Side-chain swaps in a minibinder against a mycobacterial monooxygenase

The target is an antibiotic biosynthesis monooxygenase from Mycobacterium.

Target sequence: MPVTVILELKFKPEAVAAGREVMGRALQDTRAFDGNLQTDVLVNEDDEAHWLIYELWDTVEADEAYRRFRAGEGRLTELPALLAAPPVKIRYLSSDI

Starting binder sequence: MSIEEKVFDVLEQFAEEIDRDFEAEIIDIDEDVLVVEVRRYKDGEEIGELVIFLNEDTNEAYVMLSDDDGEGYDDDDEFRYYRFKLR

Backbone model:
């Protein structure tokens, strides 16, 4: 059963360009990861520093394997210093409506 | 309480509850967004960084590790937070 993960990132205003560089590289790995069906970067039209990363995963297990990668070998060590707020990540199930 | 005083309070709580085996140096304070970068040292060598997010509305602080020295194989959380109340 596919699952959706929404990751909210709020960058420091001066760090947006660095954020594009870091996340541009990171999301290449994300899009290539087994079970990733789609990954999009959505930018708030009123605040270029406020992003949502939309991720669609084939299964919960694929999402969890990806998170283990990012918790270890794939950790984005450059990302925390670019942020103005802690990231918010929520996993959603699709509705039948 | 000043931003520096809040940071020292947070670092004291972190040392008491999580890990006290390091020396801390504040390397940047962003007063506009209330974010503080802290470098950690052990025996004079840099061992990592912390980022502290201060929320004055809720009187909370979030401590996030920027890097890891390779010991996280049982941790599935890609974003490690430690939450503290400002005292």
């Amino acid at each position: 059963m596919p699952v959706t993960v929404i990751l909210e990132l709020k960058f420091k205003p001066e760090a947006v360009a660095a954020g594009r560089e870091v996340m541009g590289r990171a999301l290449q790995d994300t899009r290539a990861f087994d079970g990733n069906l789609q990954t999009d970067v959505l930018v708030n039209e009123d605040d270029e520093a406020h992003w949502l990363i939309y991720e669609l995963w084939d299964t919960v297990e694929a999402d969890e394997a990806y998170r283990r990668f990012r918790a270890g070998e794939g950790r984005l060590t450059e990302l925390p210093a670019l942020l103005a707020a802690p990231p918010v990540k929520i996993r959603y199930l699709s509705s039948d409506i | 309480m000043s931003i520096e005083e809040k940071v020292f309070d947070v670092l004291e709580q972190f040392a008491e509850e999580i890990d006290r085996d390091f020396e801390a140096e504040i390397i940047d304070i962003d007063e506009d967004v209330l974010v503080v970068e802290v470098r950690r040292y052990k025996d004079g060598e840099e061992i990592g960084e912390l980022v502290i997010f201060l929320n004055e509305d809720t009187n909370e602080a979030y401590v996030m590790l920027s890097d890891d020295d390779g010991e996280g194989y049982d941790d599935d959380d890609e974003f490690r937070y430690y939450r503290f109340k400002l005292r």

All structures and outcomes here are a model's predictions, unverified by measurement.

The G72P mutant is predicted to bind about as well as the starting design. The binder's Gly72 sits in a loop with no lasting target contact, and proline there only grazes the target's Ala71, Gly72 and Arg75. Nearby, binder Glu71 gains a backbone hydrogen bond to target Arg75, and binder Asp77 a salt bridge to target Lys89, with no net benefit. The starting design remains the parent sequence, on which the next swap is made.

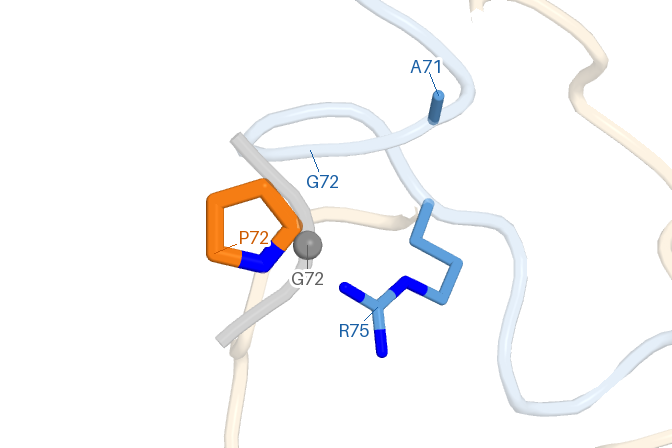
G72P, with the old residue in gray, the new one in orange, and the target's Ala71, Gly72 and Arg75 in blue. Each close-up shows one of several predicted models, with close polar atoms joined by dashes; only those that persist from model to model count as bonds in the text.

For the R80N mutant, predicted affinity holds steady. The binder's loop residue Arg80 lies close to another positive charge, target Arg75. Neutral asparagine removes that pairing but hardly reaches the target, and the result suggests that the repulsion costs little. The swap is not kept.

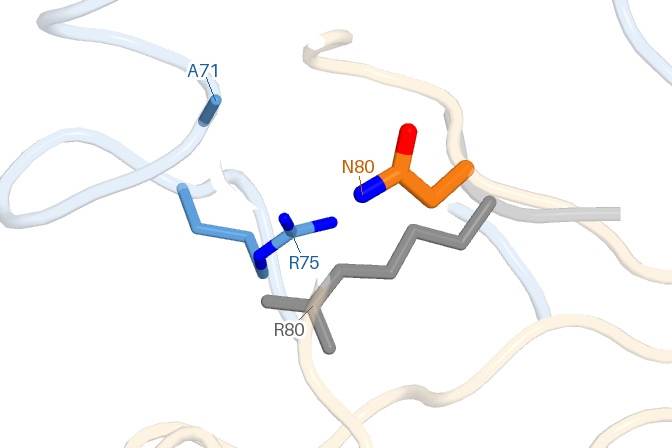
R80N beside the target's Ala71 and Arg75.

With F79A, modelled binding deteriorates sharply. In the parent sequence, Phe79 extends from a loop to rest against the target's Leu7 and Pro87. Alanine's methyl group cannot cover the same nonpolar patch, and the mutant cannot be placed on the target with confidence. The ring probably serves as an anchor, and it stays.

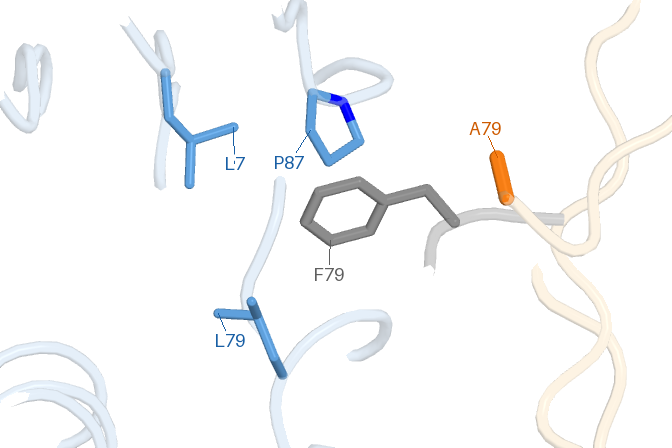
F79A laid onto the parent's pose, with the target's Leu7, Leu79 and Pro87.

The predicted interaction between the target and the S66A mutant benefits. Both serine and alanine at this binder loop position lie against target Pro80, but dropping the hydroxyl plausibly makes a better match for proline's nonpolar ring. Binder Asp68 also gains a backbone hydrogen bond to target Arg75, and binder Asp77 a salt bridge to target Lys89. This mutant becomes the parent sequence.

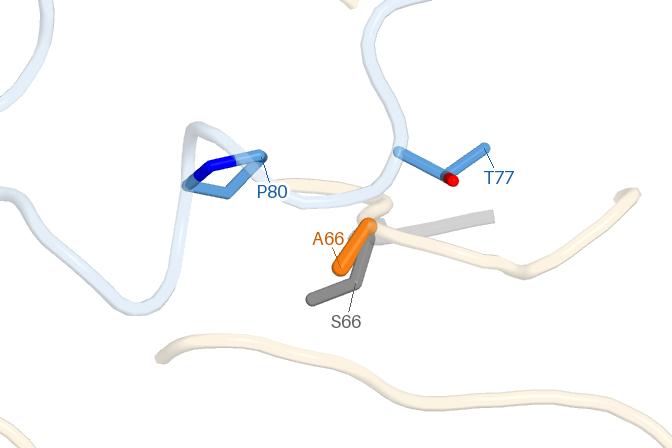
S66A near the target's Thr77 and Pro80.

Made again on this new parent sequence, G72P is predicted to bind much worse. Neither glycine nor proline holds a steady target contact, but the binder shifts position. Its Glu37 leaves target Ala81, its Asp67 leaves target Thr77, and its Asp68 loses the hydrogen bond to target Arg75. Proline restricts the backbone, which the earlier loop may have tolerated better than the one containing Ala66. Glycine stays.

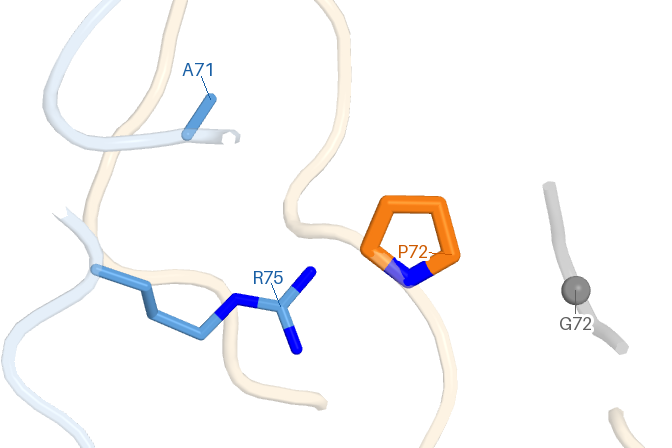
G72P with the old binder laid onto the new pose, near the target's Ala71 and Arg75.

For the M64N mutant, computed affinity declines steeply. Met64, on the binder's fourth strand, spans the target's Pro80 and Pro87, whereas the shorter, polar asparagine reaches only Pro80. Binder Tyr81 picks up contact with target Pro87, but other contacts go, including the salt bridge from binder Asp77 to target Lys89. A long nonpolar chain seems to suit the space between these prolines, and methionine is retained.

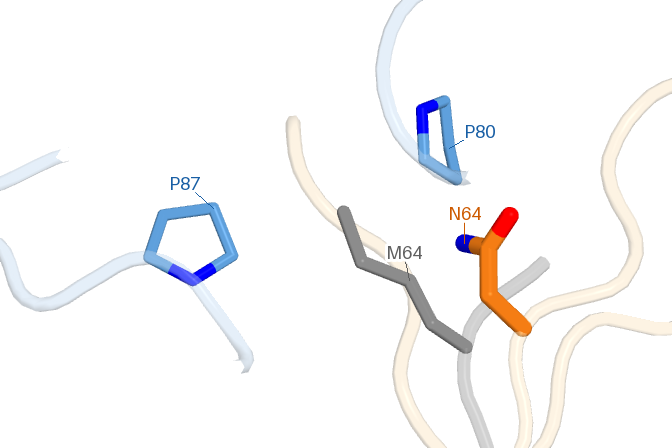
M64N with the target's Pro80 and Pro87.

With E78K, predicted binding falls far below that of the parent sequence. The binder's loop residue Glu78 forms salt bridges with the target's Arg67 and Lys89 and lies against its Arg70. Lysine brings a positive charge into this positive cluster, so repulsion is the likely reason that no reliable binding arrangement emerges. The swap is dropped.

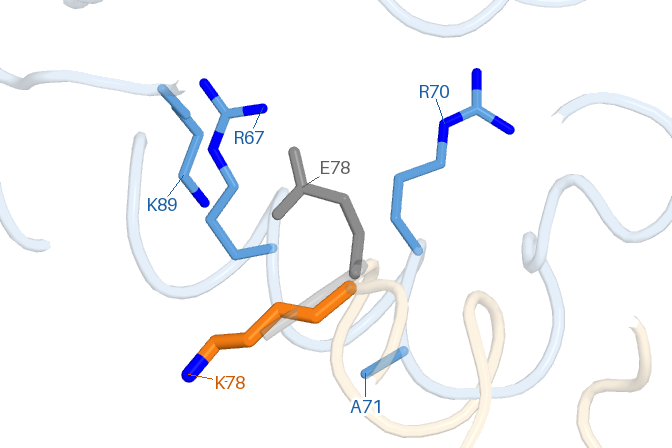
E78K laid onto the parent's pose, among the target's Arg67, Arg70, Ala71 and Lys89.

When D67S and G70I are made together, the modelled interaction benefits. Both lie in a binder loop. Ser67 touches target Thr77 as aspartate did, while neither Gly70 nor Ile70 settles against the target, and binder Asp77 loses its salt bridge to target Lys89. These contacts do not explain the gain, and neither swap can be credited alone. Both enter the parent sequence.

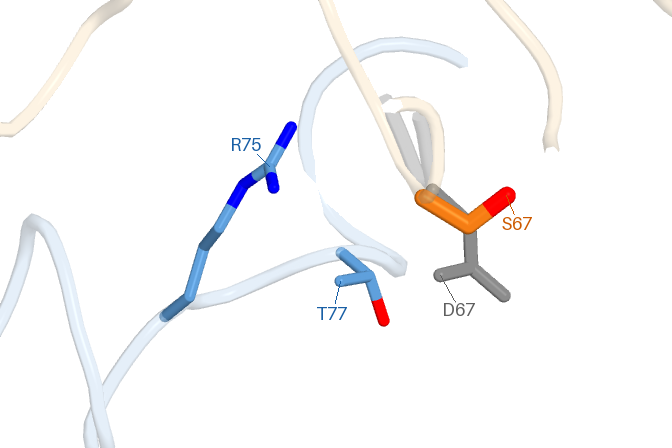
D67S near the target's Arg75 and Thr77.

The E31N mutant is expected to bind much worse. Neither residue at this binder loop position keeps contact with the target, yet the neighboring strands rearrange their contacts. Binder Val35 trades the target's Lys12 and Ala84 for its Ala81, and binder Asp28 gains a salt bridge to target Lys12. The harm appears indirect, and Glu31 stays.

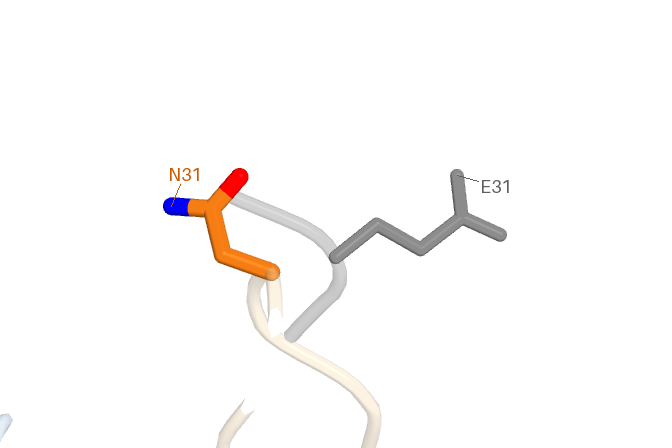
E31N, with no target residue close enough to be drawn.

For the mutant combining Y62K and A66L, predicted affinity declines sharply. On the binder's fourth strand, Lys62 still meets target Pro86, though without tyrosine's flat ring. Binder Leu66 still meets target Pro80 but lacks the backbone hydrogen bond that Ala66 now makes to target Arg75. The binder's Glu37, Ser67 and Asp76 also part from the target's Ala81, Thr77 and Arg68, respectively. Either swap could be responsible, and neither is kept.

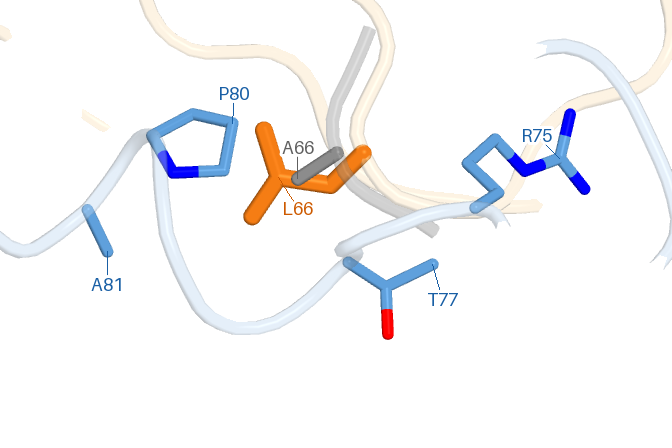
A66L with the target's Arg75, Thr77, Pro80 and Ala81.

With Y81L, modelled binding improves over the parent sequence. Tyr81, on the binder's fifth strand, only brushes target Pro87, whereas leucine settles against target Pro86. Binder Met64 now also reaches target Leu83, and binder Phe79 reaches target Lys89, so the smaller side chain may let these surfaces fit more closely. The binder's Glu37, Ser67 and Asp76 lose the same contacts as in the previous mutant, which suggests that those are dispensable. Y81L is carried forward.

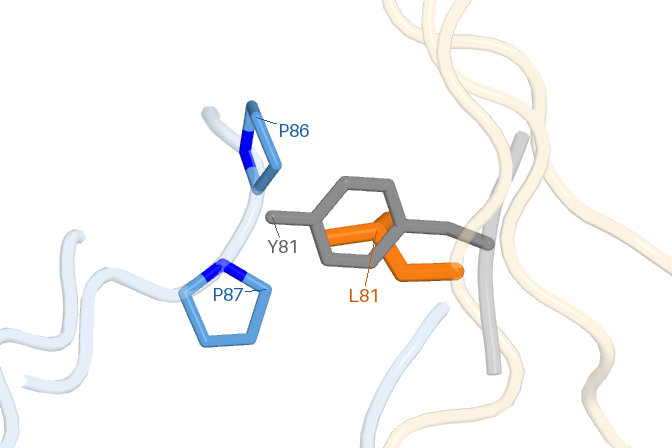
Y81L beside the target's Pro86 and Pro87.

With A66L alone, the predicted interaction suffers. Leucine keeps the contact with target Pro80, but binder positions 66 and 68 both lose their backbone hydrogen bonds to target Arg75, although binder Glu78 gains one. Binder Arg80 also loses a hydrogen bond to the backbone of target Ala71. Since alanine outperforms both serine and leucine, this site seems to favor a side chain that is small as well as nonpolar. Ala66 stays.

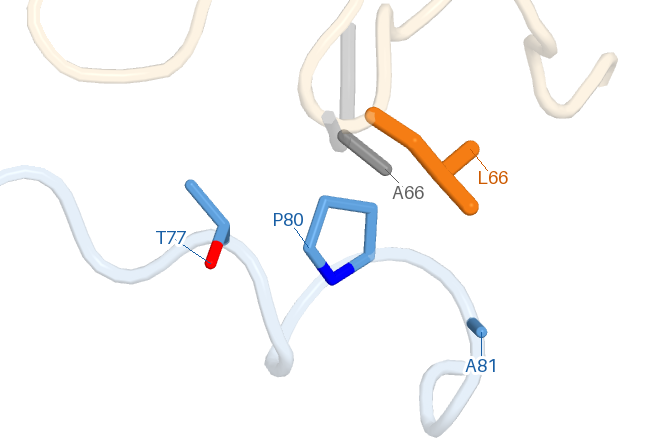
A66L near the target's Thr77, Pro80 and Ala81.

The Y62I mutant is predicted to bind far worse. Isoleucine still touches target Pro86, but binder Val35 loses the target's Lys12 and Ala84, and the salt bridge to that lysine passes from binder Glu37 to Asp28. Aromatic rings stack well on proline, and neither isoleucine nor the lysine tried earlier offers such a face. The ring may therefore help position the binder's sheet, and it is retained.

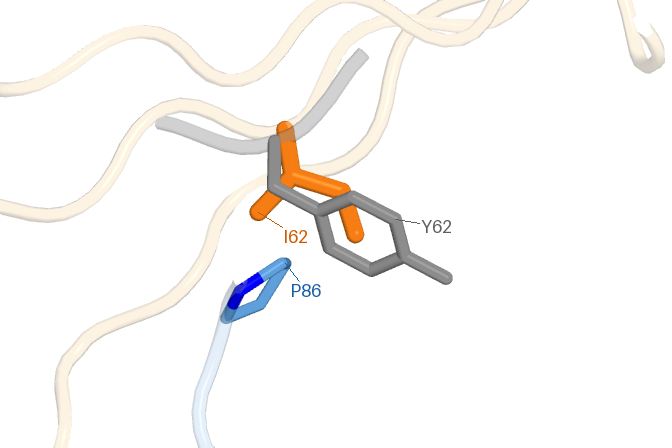
Y62I beside the target's Pro86.

For the V51P mutant, computed affinity drops a long way. Val51, on the binder's third strand, covers the target's Pro80 and Ala81, while proline touches only Pro80. The binder's Ala66 and Asp68 lose their backbone hydrogen bonds to target Arg75, though Asp68 forms a salt bridge with it instead. Proline lacks the amide hydrogen used in strand pairing and may distort the sheet. Valine stays.

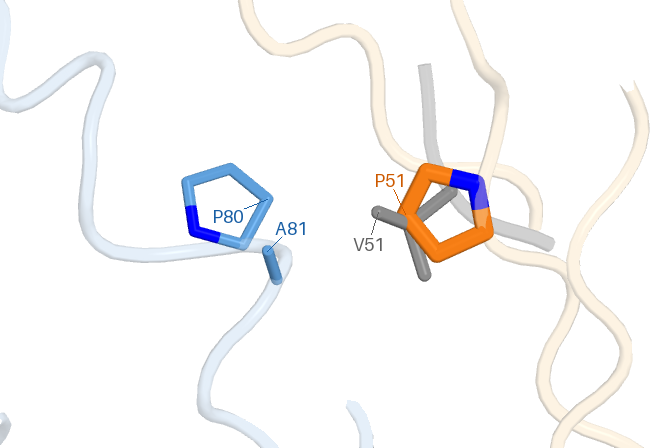
V51P with the target's Pro80 and Ala81.

With D68A, predicted binding deteriorates greatly. The binder's loop residue Asp68 has a backbone hydrogen bond to target Arg75, which alanine scarcely touches. Farther away, binder Val35 leaves the target's Lys12 and Ala84, and binder Glu37 loses its salt bridge to that lysine. The negative side chain may help hold the loop near the arginine, and with it the wider interface in register. The swap is discarded.

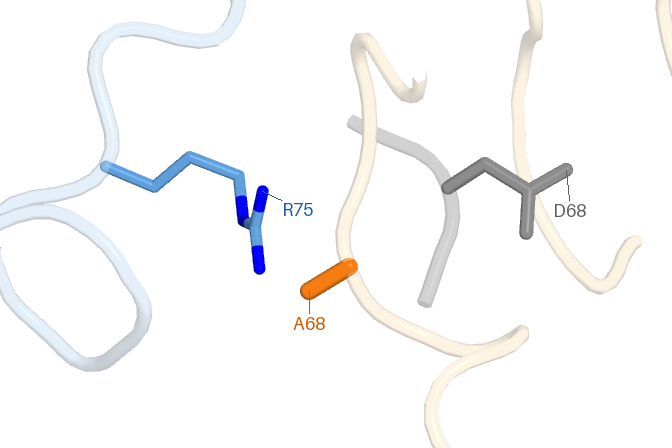
D68A with the old binder laid onto the new pose, beside the target's Arg75.

When L65F and E78F are combined, the modelled interaction suffers badly. Position 65, on the binder's fourth strand, only skims the target before and after. Binder Phe78 lies against the target's Arg70, Arg75 and Leu76 but cannot form glutamate's salt bridges to its Arg67 and Lys89. Binder Glu37 also loses its bridge to target Lys12, which pairs with binder Asp30 instead. A need for negative charge at position 78 would fit the E78K result, though L65F may contribute. Neither swap is kept.

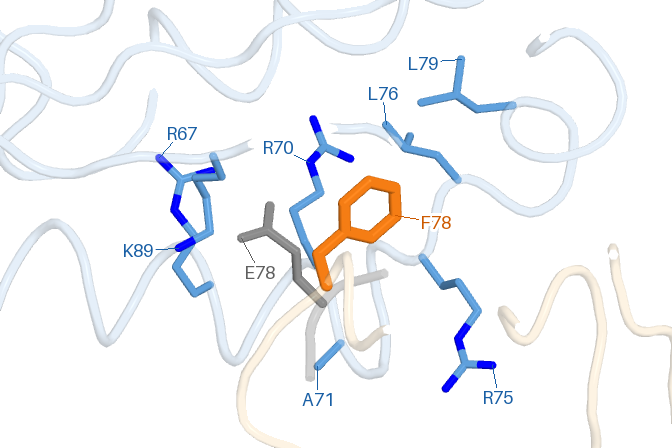
E78F among the target's Arg67, Arg70, Ala71, Arg75, Leu76, Leu79 and Lys89.

The F53Q mutant is expected to bind much worse. Phe53, on the binder's third strand, lies across the target's Leu83, Ala84, Ala85 and Pro86. With glutamine, the model finds no trustworthy placement for the binder, probably because a polar amide is a poor substitute for a broad ring on this nonpolar loop. Phenylalanine stays.

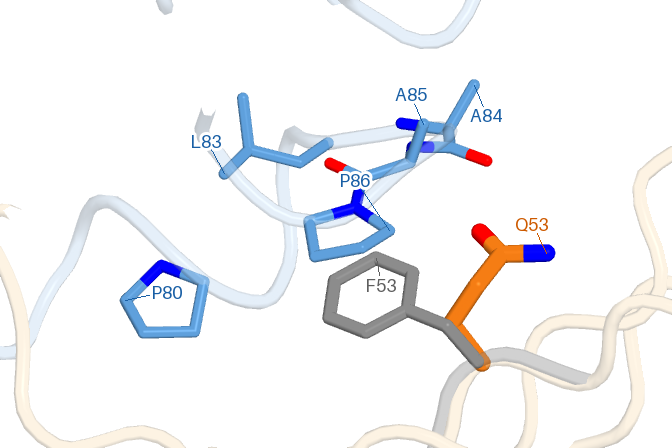
F53Q laid onto the parent's pose, with the target's Pro80, Leu83, Ala84, Ala85 and Pro86.

The best design overall carries S66A, D67S, G70I and Y81L. It is predicted to bind far better than the starting design, and its interface is modelled with confidence.

Final binder sequence: MSIEEKVFDVLEQFAEEIDRDFEAEIIDIDEDVLVVEVRRYKDGEEIGELVIFLNEDTNEAYVMLASDDIEGYDDDDEFRLYRFKLR

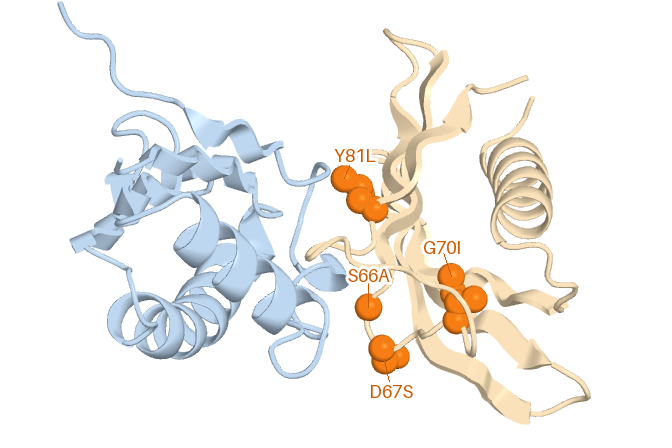
The whole final complex, with the target in pale blue, the binder in pale orange, and the side chains that differ from the start as orange spheres.

The predictions favor a binder that covers the target's proline-rich stretch from Pro80 to Pro87 with well-fitted, largely nonpolar side chains. On the binder, that means aromatic rings at positions 53, 62 and 79, a long nonpolar chain at 64, valine at 51, leucine at 81 and a small alanine at 66. Ser67 and Ile70 are supported only as a pair.

Around that patch, the predictions favor partners for the target's positive residues. Binder Glu78 pairs with the target's Arg67 and Lys89, and binder Glu37 with its Lys12. Target Arg75 is held by backbone hydrogen bonds with the binder's Ala66 and Asp68 and a salt bridge with its Asp69, though binder positions 37 and 69 are not themselves tested. The changes to avoid in the binder are small or polar replacements for Phe53, Met64 and Phe79, positive charge at 78, bulk at 66, and proline at 51 or, once Ala66 is present, at 72. The binder's Glu31 and Asp68 are also best kept, since replacing either is predicted to weaken binding and disturb contacts well beyond the swapped residue.